How can a small protein grip a sheet whose face mixes greasy and aromatic side chains with hydroxyls and charges? It has to cover the nonpolar patches without stranding polar groups away from water. That is the problem posed by this site on a DUF6265 domain-containing protein from Hyphomonadaceae.

Target sequence: MKLSITTFTLLAGLSLSACGSAPAPQQTLADDLDWLIGCWATEQGTVEDWSSSDMNTLLGEGRSPRSDGTVFTEYLTISRNKDELYYLAAPTGTEPIMFTASERGAGMAVFENPDHDYPQRISYQRNGDTLSATISLMAGERSNQWIFAPCAD

Starting 71-residue minibinder: MATKAELEKVRRYYAEKVNVPLQSVKVFPLKNGDLLVDIKPVRPLTEEEKEKHPRLVIFLDADEIAAVLAA

Modelled complex:
């Protein structure tokens, strides 16, 4: 019994025709910043609750107890337009201030506005079950930090 | 580059469209020529109001800016 004839057809170089897959569905911003999503509280009772508002927007609900027993509420947003992220905050009945992302990575993001008086820099960092938020001037001077853990159920 | 008058027209347009006070709306020109329309409540929202007030940030490109200004 002799060898079977095996026909080998070489299709040269057209693996590129298989390389072009359909574009992946665009991830939501909540997927990209999943490390920030959730309810976060300090020991002193400050809360930041981050959730998805839409595909390109996160809502941060800030709540701080005041000495008179009322709760101060502030709405924060992180939003995506093209390849840029924007952080907006309006402290205490003031006009909103816009910060632009200058750095982001695994479990971290930095937002900056060098034209603002203070803060000029807002940094979030996730480490395991803790979330830190640090505000400062551009070079890290006059820093203030909050250490958050997941809210109690 | 949007003028001051054009930014104010966009601000009023979205305040009316979203049915919020003008105080809740701020428009930011972005470096790429787009606009960011920021809509923030001036007081805490109830849970019912959160369901009815979903739009917090809106981005407009050049074509969308032109459409708003022509409205």
């Amino acid at each position: 019994m002799k060898l079977s004839i095996t026909t080998f057809t070489l299709l040269a170089g057209l693996s590129l025709s298989a390389c072009g897959s359909a574009p992946a569905p665009q991830q939501t911003l909540a997927d990209d910043l999943d490390w920030l999503i959730g309810c976060w509280a300090t020991e002193q009772g400050t809360v930041e609750d981050w959730s998805s508002s839409d595909m390109n927007t996160l809502l941060g609900e800030g709540r701080s107890p005041r000495s008179d027993g009322t709760v101060f509420t502030e709405y924060l947003t992180i939003s995506r337009n093209k390849d840029e992220l924007y952080y907006l905050a309006a402290p205490t009945g003031t006009e909103p201030i816009m910060f632009t992302a200058s750095e982001r990575g695994a479990g971290m993001a930095v937002f900056e506005n060098p034209d603002h008086d203070y803060p000029q820099r807002i940094s979030y960092q996730r480490n395991g079950d803790t979330l830190s938020a640090t505000i400062s001037l551009m070079a890290g001077e006059r820093s203030n930090q909050w250490i958050f853990a997941p809210c109690a159920d | 580059m949007a003028t001051k008058a054009e930014l104010e027209k966009v601000r009023r347009y979205y305040a009316e469209k979203v049915n919020v006070p003008l105080q809740s709306v701020k428009v930011f020109p972005l470096k790429n020529g787009d606009l960011l329309v920021d809509i923030k409540p001036v007081r805490p929202l109830t849970e019912e109001e959160k369901e009815k007030h979903p739009r917090l940030v809106i981005f407009l490109d050049a074509d969308e800016i032109a459409a708003v200004l022509a409205a």

All structures and binding outcomes here come from computation, not from experiment. Each variant makes one substitution in the binder and is compared with the current lead, the best design so far.

## Variant 1: position 56

What happens on changing leucine 56 to lysine, in the binder's third strand?

Result: The substitution is predicted to be beneficial, and this variant becomes the current lead. Leu56 rests against target Leu59 and Thr77, whereas lysine finds no lasting partner. Elsewhere, binder Lys40 gains contact with target Ala90 and binder Pro44 with target Thr92, while binder Asp34 loses its hydrogen bond to target Asn81. The benefit may come from the binder settling differently.

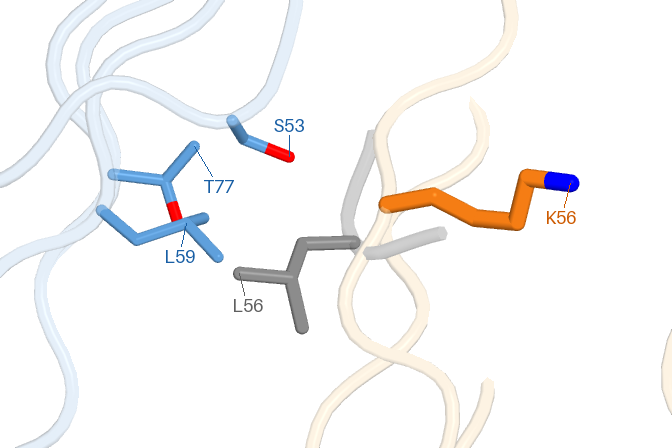
Leucine 56 to lysine near target Ser53, Leu59 and Thr77, with the old side chain gray, the new one orange and target residues blue. Throughout, dashed lines are the polar contacts of just the one model drawn; the text counts only contacts that most of the models share.

## Variant 2: position 43

What follows from trimming arginine 43 to glycine, in a loop?

Result: The predicted effect is neutral. Arginine only grazes target Tyr75 and Thr92, and glycine makes no stable contact. Binder Pro44 and Leu45 lose contacts, but binder Lys40 gains hydrogen bonds to the target backbone at Tyr75 and Leu88, perhaps compensating.

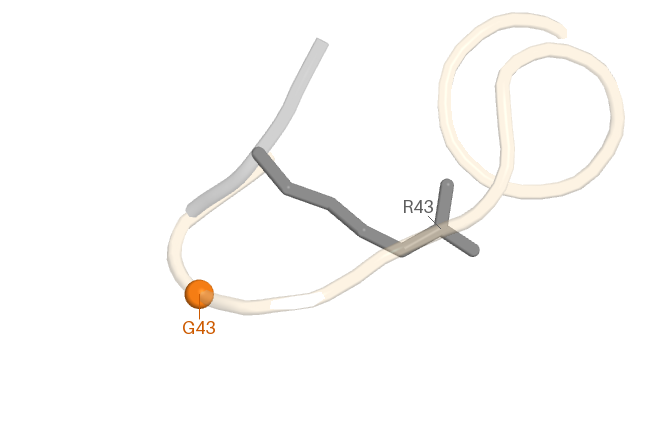
Arginine 43 to glycine, with the old binder overlaid on the new pose and no target residue near enough to draw.

## Variant 3: position 26

How does the first strand respond to changing lysine 26 to tryptophan?

Result: This substitution is predicted to be neutral. Lysine forms a salt bridge with target Glu95 and touches Pro96; tryptophan lies against target Thr94, Glu95 and Pro96. Broader packing, with new hydrogen bonds from binder Asp34 and Val42, may offset the lost charge pair.

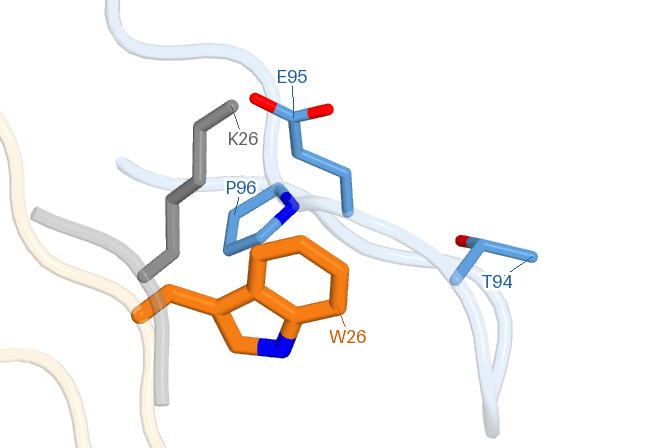
Lysine 26 to tryptophan beside target Thr94, Glu95 and Pro96.

## Variant 4: position 57

What comes of changing valine 57 to serine, in the third strand?

Result: A neutral outcome is predicted. Valine's packing against target Ser79 gives way to a hydrogen bond with it, apparently an even trade.

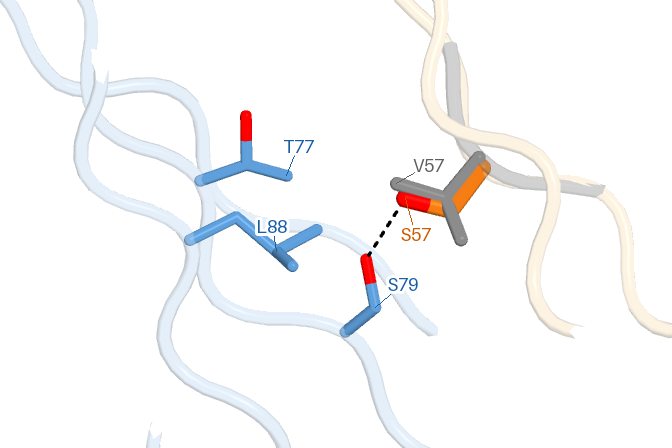
Valine 57 to serine near target Thr77, Ser79 and Leu88.

## Variant 5: position 34

Does lengthening aspartate 34 to glutamate, in the second strand, matter?

Result: The change is predicted to be neutral. Both acids pair with target Lys82. Glutamate also hydrogen bonds to target Asn81, but such a bond may add little when water could supply one instead.

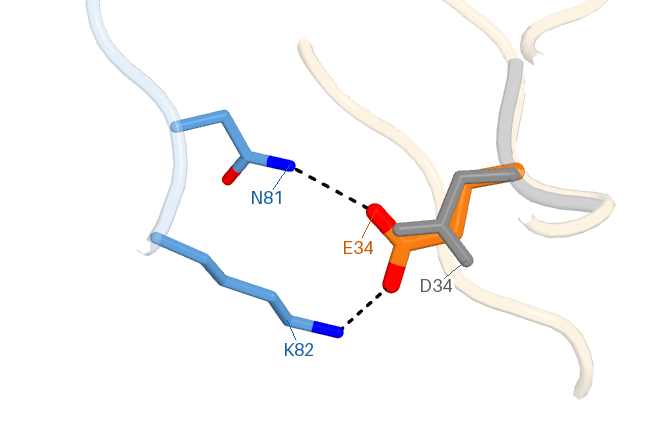
Aspartate 34 to glutamate beside target Asn81 and Lys82.

## Variant 6: position 43

What about changing arginine 43 to lysine, which keeps the loop's charge?

Result: Neutral is the prediction. Either side chain just brushes target Tyr75 and Thr92. A new backbone hydrogen bond between binder Val42 and target Gly93 does not shift the outcome.

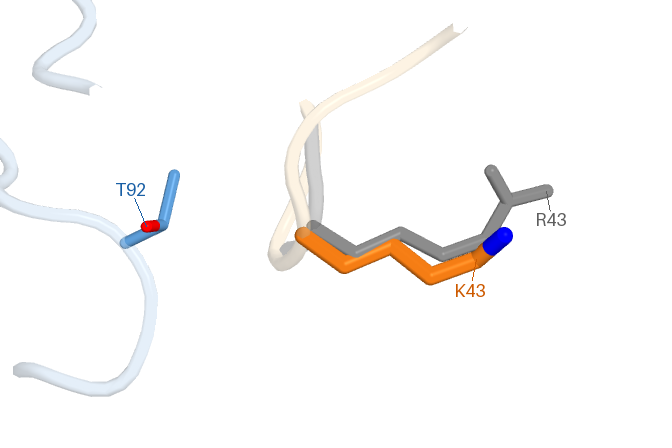
Arginine 43 to lysine near target Thr92.

## Variant 7: position 55

What is the effect of changing arginine 55 to alanine, just before the third strand?

Result: The substitution is predicted to be strongly deleterious. Arginine lies against target Leu59 and Tyr75 and hydrogen bonds to the target backbone at Gly60 and Leu76. Alanine keeps only the Leu59 contact, adding a backbone hydrogen bond to target Ser53. Binder Lys26 also loses its salt bridge, and binder Lys40 and Pro44 leave target Ala90 and Thr92, suggesting that the disturbance spreads.

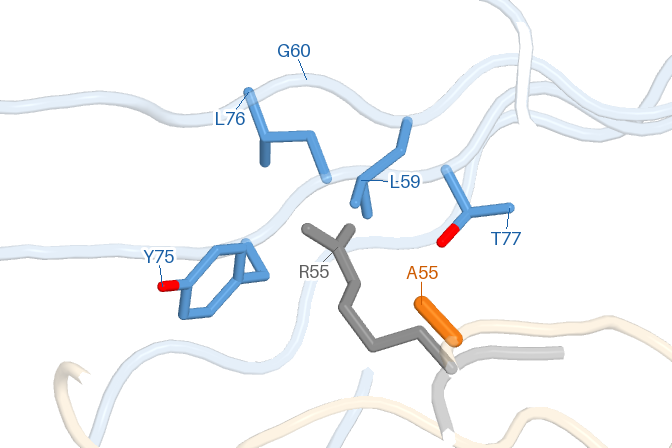
Arginine 55 to alanine among target Leu59, Gly60, Tyr75, Leu76 and Thr77.

## Variant 8: position 42

How does the loop take a change of valine 42 to asparagine?

Result: The predicted outcome is neutral. Both residues merely skim target Thr92 and Gly93, so polarity probably matters little here.

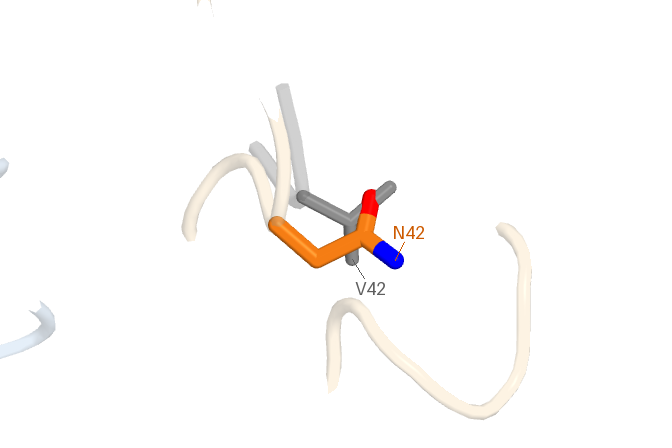
Valine 42 to asparagine, with no target residue near enough to draw.

## Variant 9: position 53

What happens on changing histidine 53 to phenylalanine, in the loop after the second helix?

Result: This change is predicted to be beneficial. The variant becomes the current lead, retaining Lys56. Neither ring touches the target consistently, so the contacts do not explain the gain. The more hydrophobic ring might steady the binder's own fold.

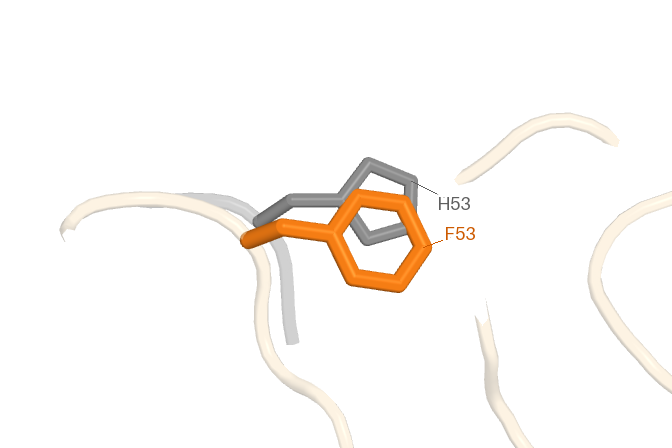
Histidine 53 to phenylalanine, with no target residue near enough to draw.

## Variant 10: position 57

What follows from changing valine 57 to threonine, a polar residue of similar shape?

Result: It is predicted to be neutral. Threonine preserves valine's packing against target Ser79 and adds a hydrogen bond to it. As with serine, that bond may only repay the cost of taking a hydroxyl out of water.

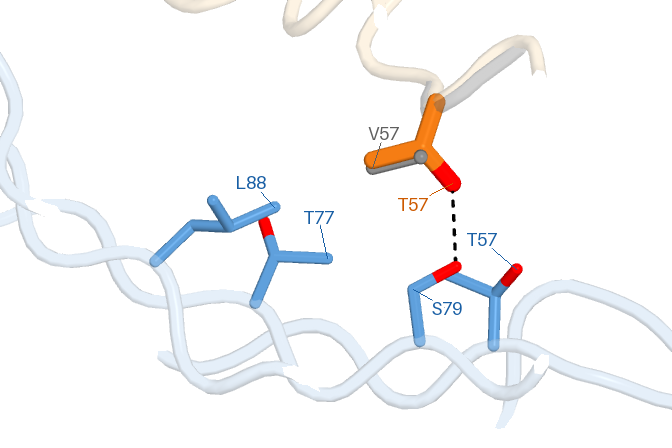
Valine 57 to threonine near the target's Thr57, Thr77, Ser79 and Leu88.

## Variant 11: position 44

What comes of changing proline 44 to arginine, in a loop?

Result: The model predicts a neutral effect. Proline touches target Thr73 and Thr92, while arginine keeps Thr73 and exchanges Thr92 for Val71. The two arrangements appear to serve equally well.

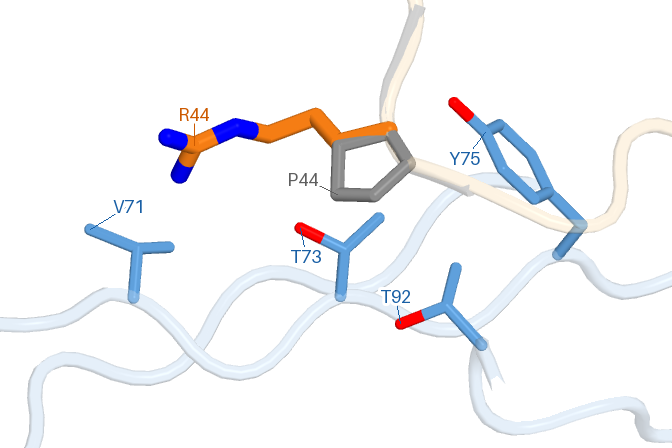
Proline 44 to arginine near target Val71, Thr73, Tyr75 and Thr92.

## Variant 12: position 55

How does changing arginine 55 to glutamine compare?

Result: This substitution is predicted to be neutral. Glutamine stays against target Leu59 but gives up Tyr75 and the hydrogen bonds to Gly60, Leu76 and, in this lead, Thr77. Binder Lys40 gains packing on target Leu88. Arginine's hydrogen bonds therefore seem dispensable, and their loss alone is unlikely to explain the alanine outcome.

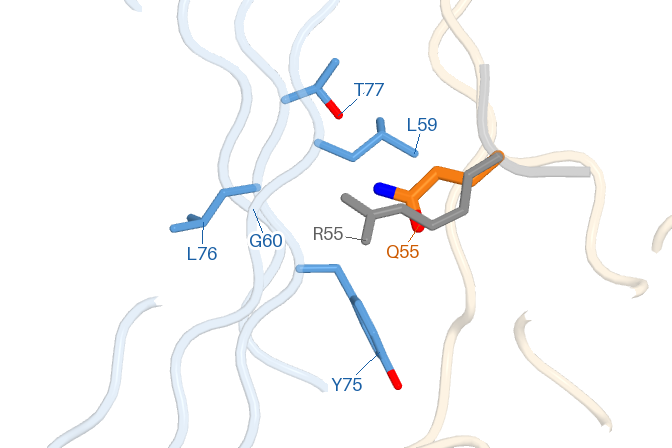
Arginine 55 to glutamine among target Leu59, Gly60, Tyr75, Leu76 and Thr77.

## Variant 13: position 42

Does enlarging valine 42 to isoleucine make a difference?

Result: The prediction is neutral. Isoleucine, like valine, scarcely reaches target Thr92 and Gly93, so its extra carbon probably has little to cover.

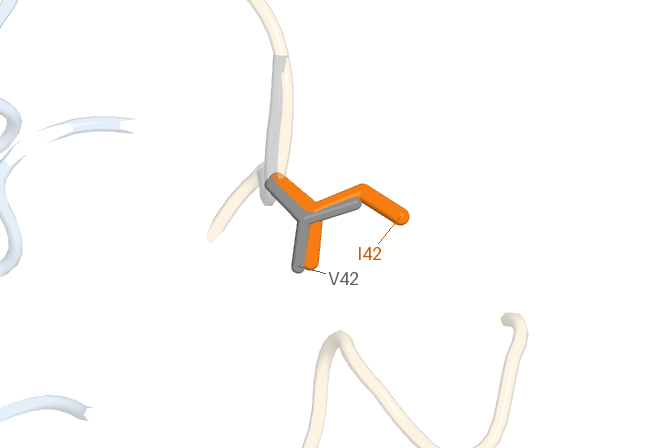
Valine 42 to isoleucine, with no target residue near enough to draw.

## Variant 14: position 61

What is the effect of changing aspartate 61 to glutamate, just past the third strand?

Result: A neutral effect is predicted. Aspartate hardly meets target Lys82, whereas the longer glutamate packs against it and forms a salt bridge. That lysine already pairs with binder Asp34, so a second acid may be redundant.

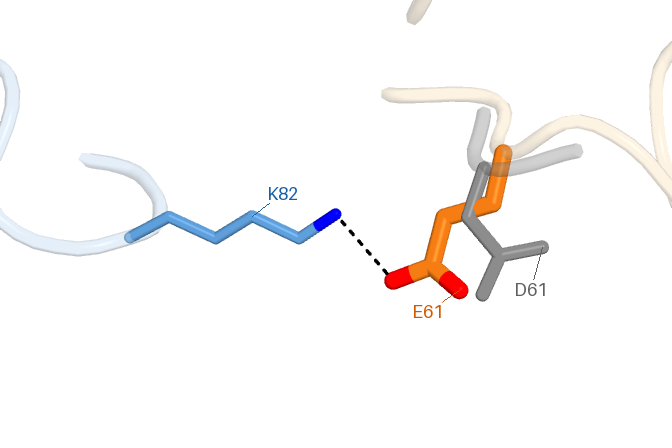
Aspartate 61 to glutamate beside target Lys82.

## Variant 15: position 55

What happens on changing arginine 55 to histidine?

Result: The change is predicted to be deleterious. Histidine keeps only target Leu59, losing Tyr75 and the hydrogen bonds, while binder Lys40 and Val57 gain contact with target Leu88. Glutamine loses the same contacts without penalty, so these losses cannot explain the difference. A long, flexible polar chain may fit here better than a rigid ring or a methyl group.

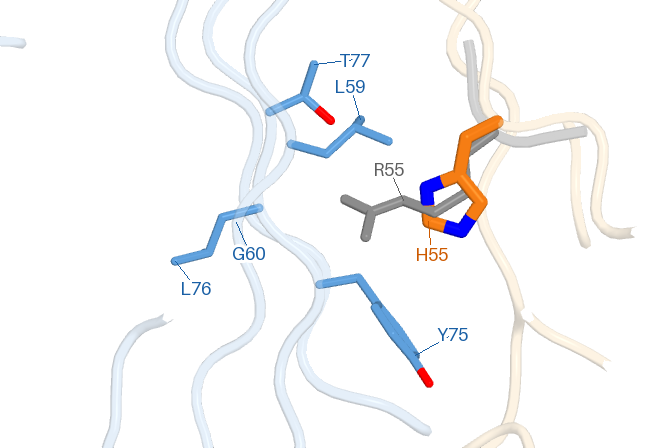
Arginine 55 to histidine among target Leu59, Gly60, Tyr75, Leu76 and Thr77.

## Variant 16: position 30

What follows from changing leucine 30 to glutamate, in the first strand?

Result: This one is predicted to be neutral. Leucine covers target Tyr86 and Met98. Glutamate leaves Met98 but touches and hydrogen bonds to target Asn81 and Tyr86, and binder Asp34 also bonds to Asn81. Polar contacts seem able to replace nonpolar ones here.

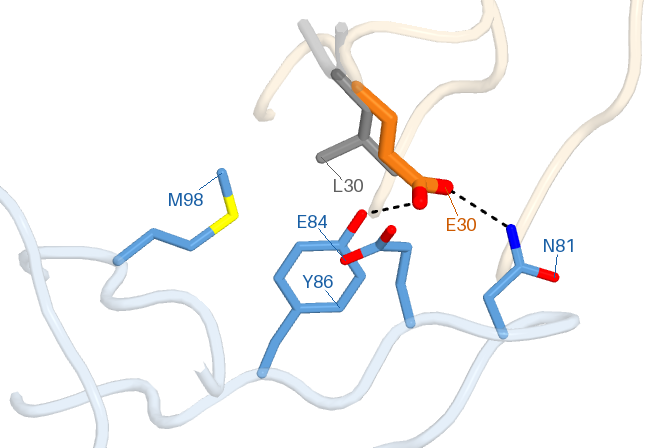
Leucine 30 to glutamate near target Asn81, Glu84, Tyr86 and Met98.

## Variant 17: position 59

How does the third strand respond to changing phenylalanine 59 to tyrosine?

Result: The added hydroxyl is predicted to be neutral. Phenylalanine lies across target Ser79, Arg80, Asn81 and Tyr86. Tyrosine keeps the last two and hydrogen bonds to Ser79, which may balance the reduced packing.

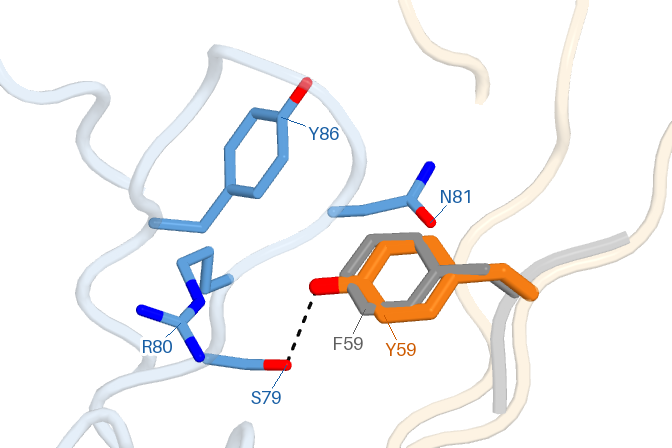
Phenylalanine 59 to tyrosine beside target Ser79, Arg80, Asn81 and Tyr86.

## The final lead

The best design is variant 9, combining leucine 56 to lysine with histidine 53 to phenylalanine. It is predicted to bind far better than the starting design, and its modelled interface is confident.

Final sequence: MATKAELEKVRRYYAEKVNVPLQSVKVFPLKNGDLLVDIKPVRPLTEEEKEKFPRKVIFLDADEIAAVLAA

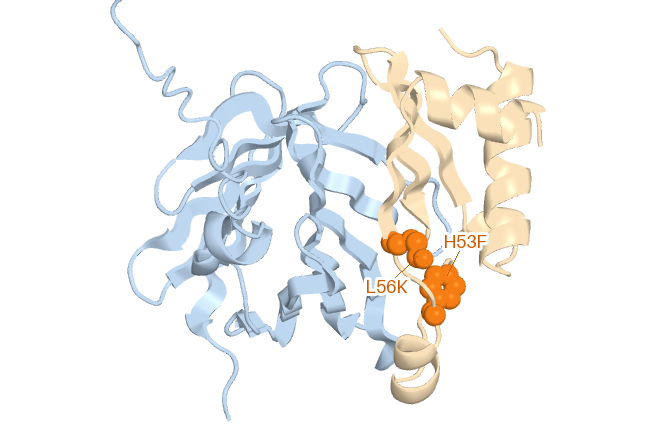
The final complex, with the target pale blue, the binder pale orange and side chains that differ from the start as orange spheres.

## What this target wants

The predictions favor nonpolar cover for target Tyr86, Leu88, Pro96 and Met98, supplied by binder Phe28, Leu30, Leu36 and Phe59. Phe28 and Leu36 are untested, while position 30 also accepts glutamate and position 59 tyrosine. Binder Lys40, Pro41 and Leu45, also untested, engage target Tyr75.

Binder Lys26, Asp34 and Lys50 pair with target Glu95, Lys82 and Glu61, respectively, although tryptophan serves equally well at 26. Position 57 takes a small residue, polar or nonpolar, against target Ser79, and loop positions 42 to 44 tolerate every substitution tried.

The predictions also favor a long, flexible polar side chain at binder position 55, either arginine or glutamine, along with lysine at 56 and phenylalanine at 53, though neither of those two holds a steady target contact. Avoid histidine and especially alanine at 55, and do not expect an extra hydrogen bond or salt bridge alone to improve predicted binding.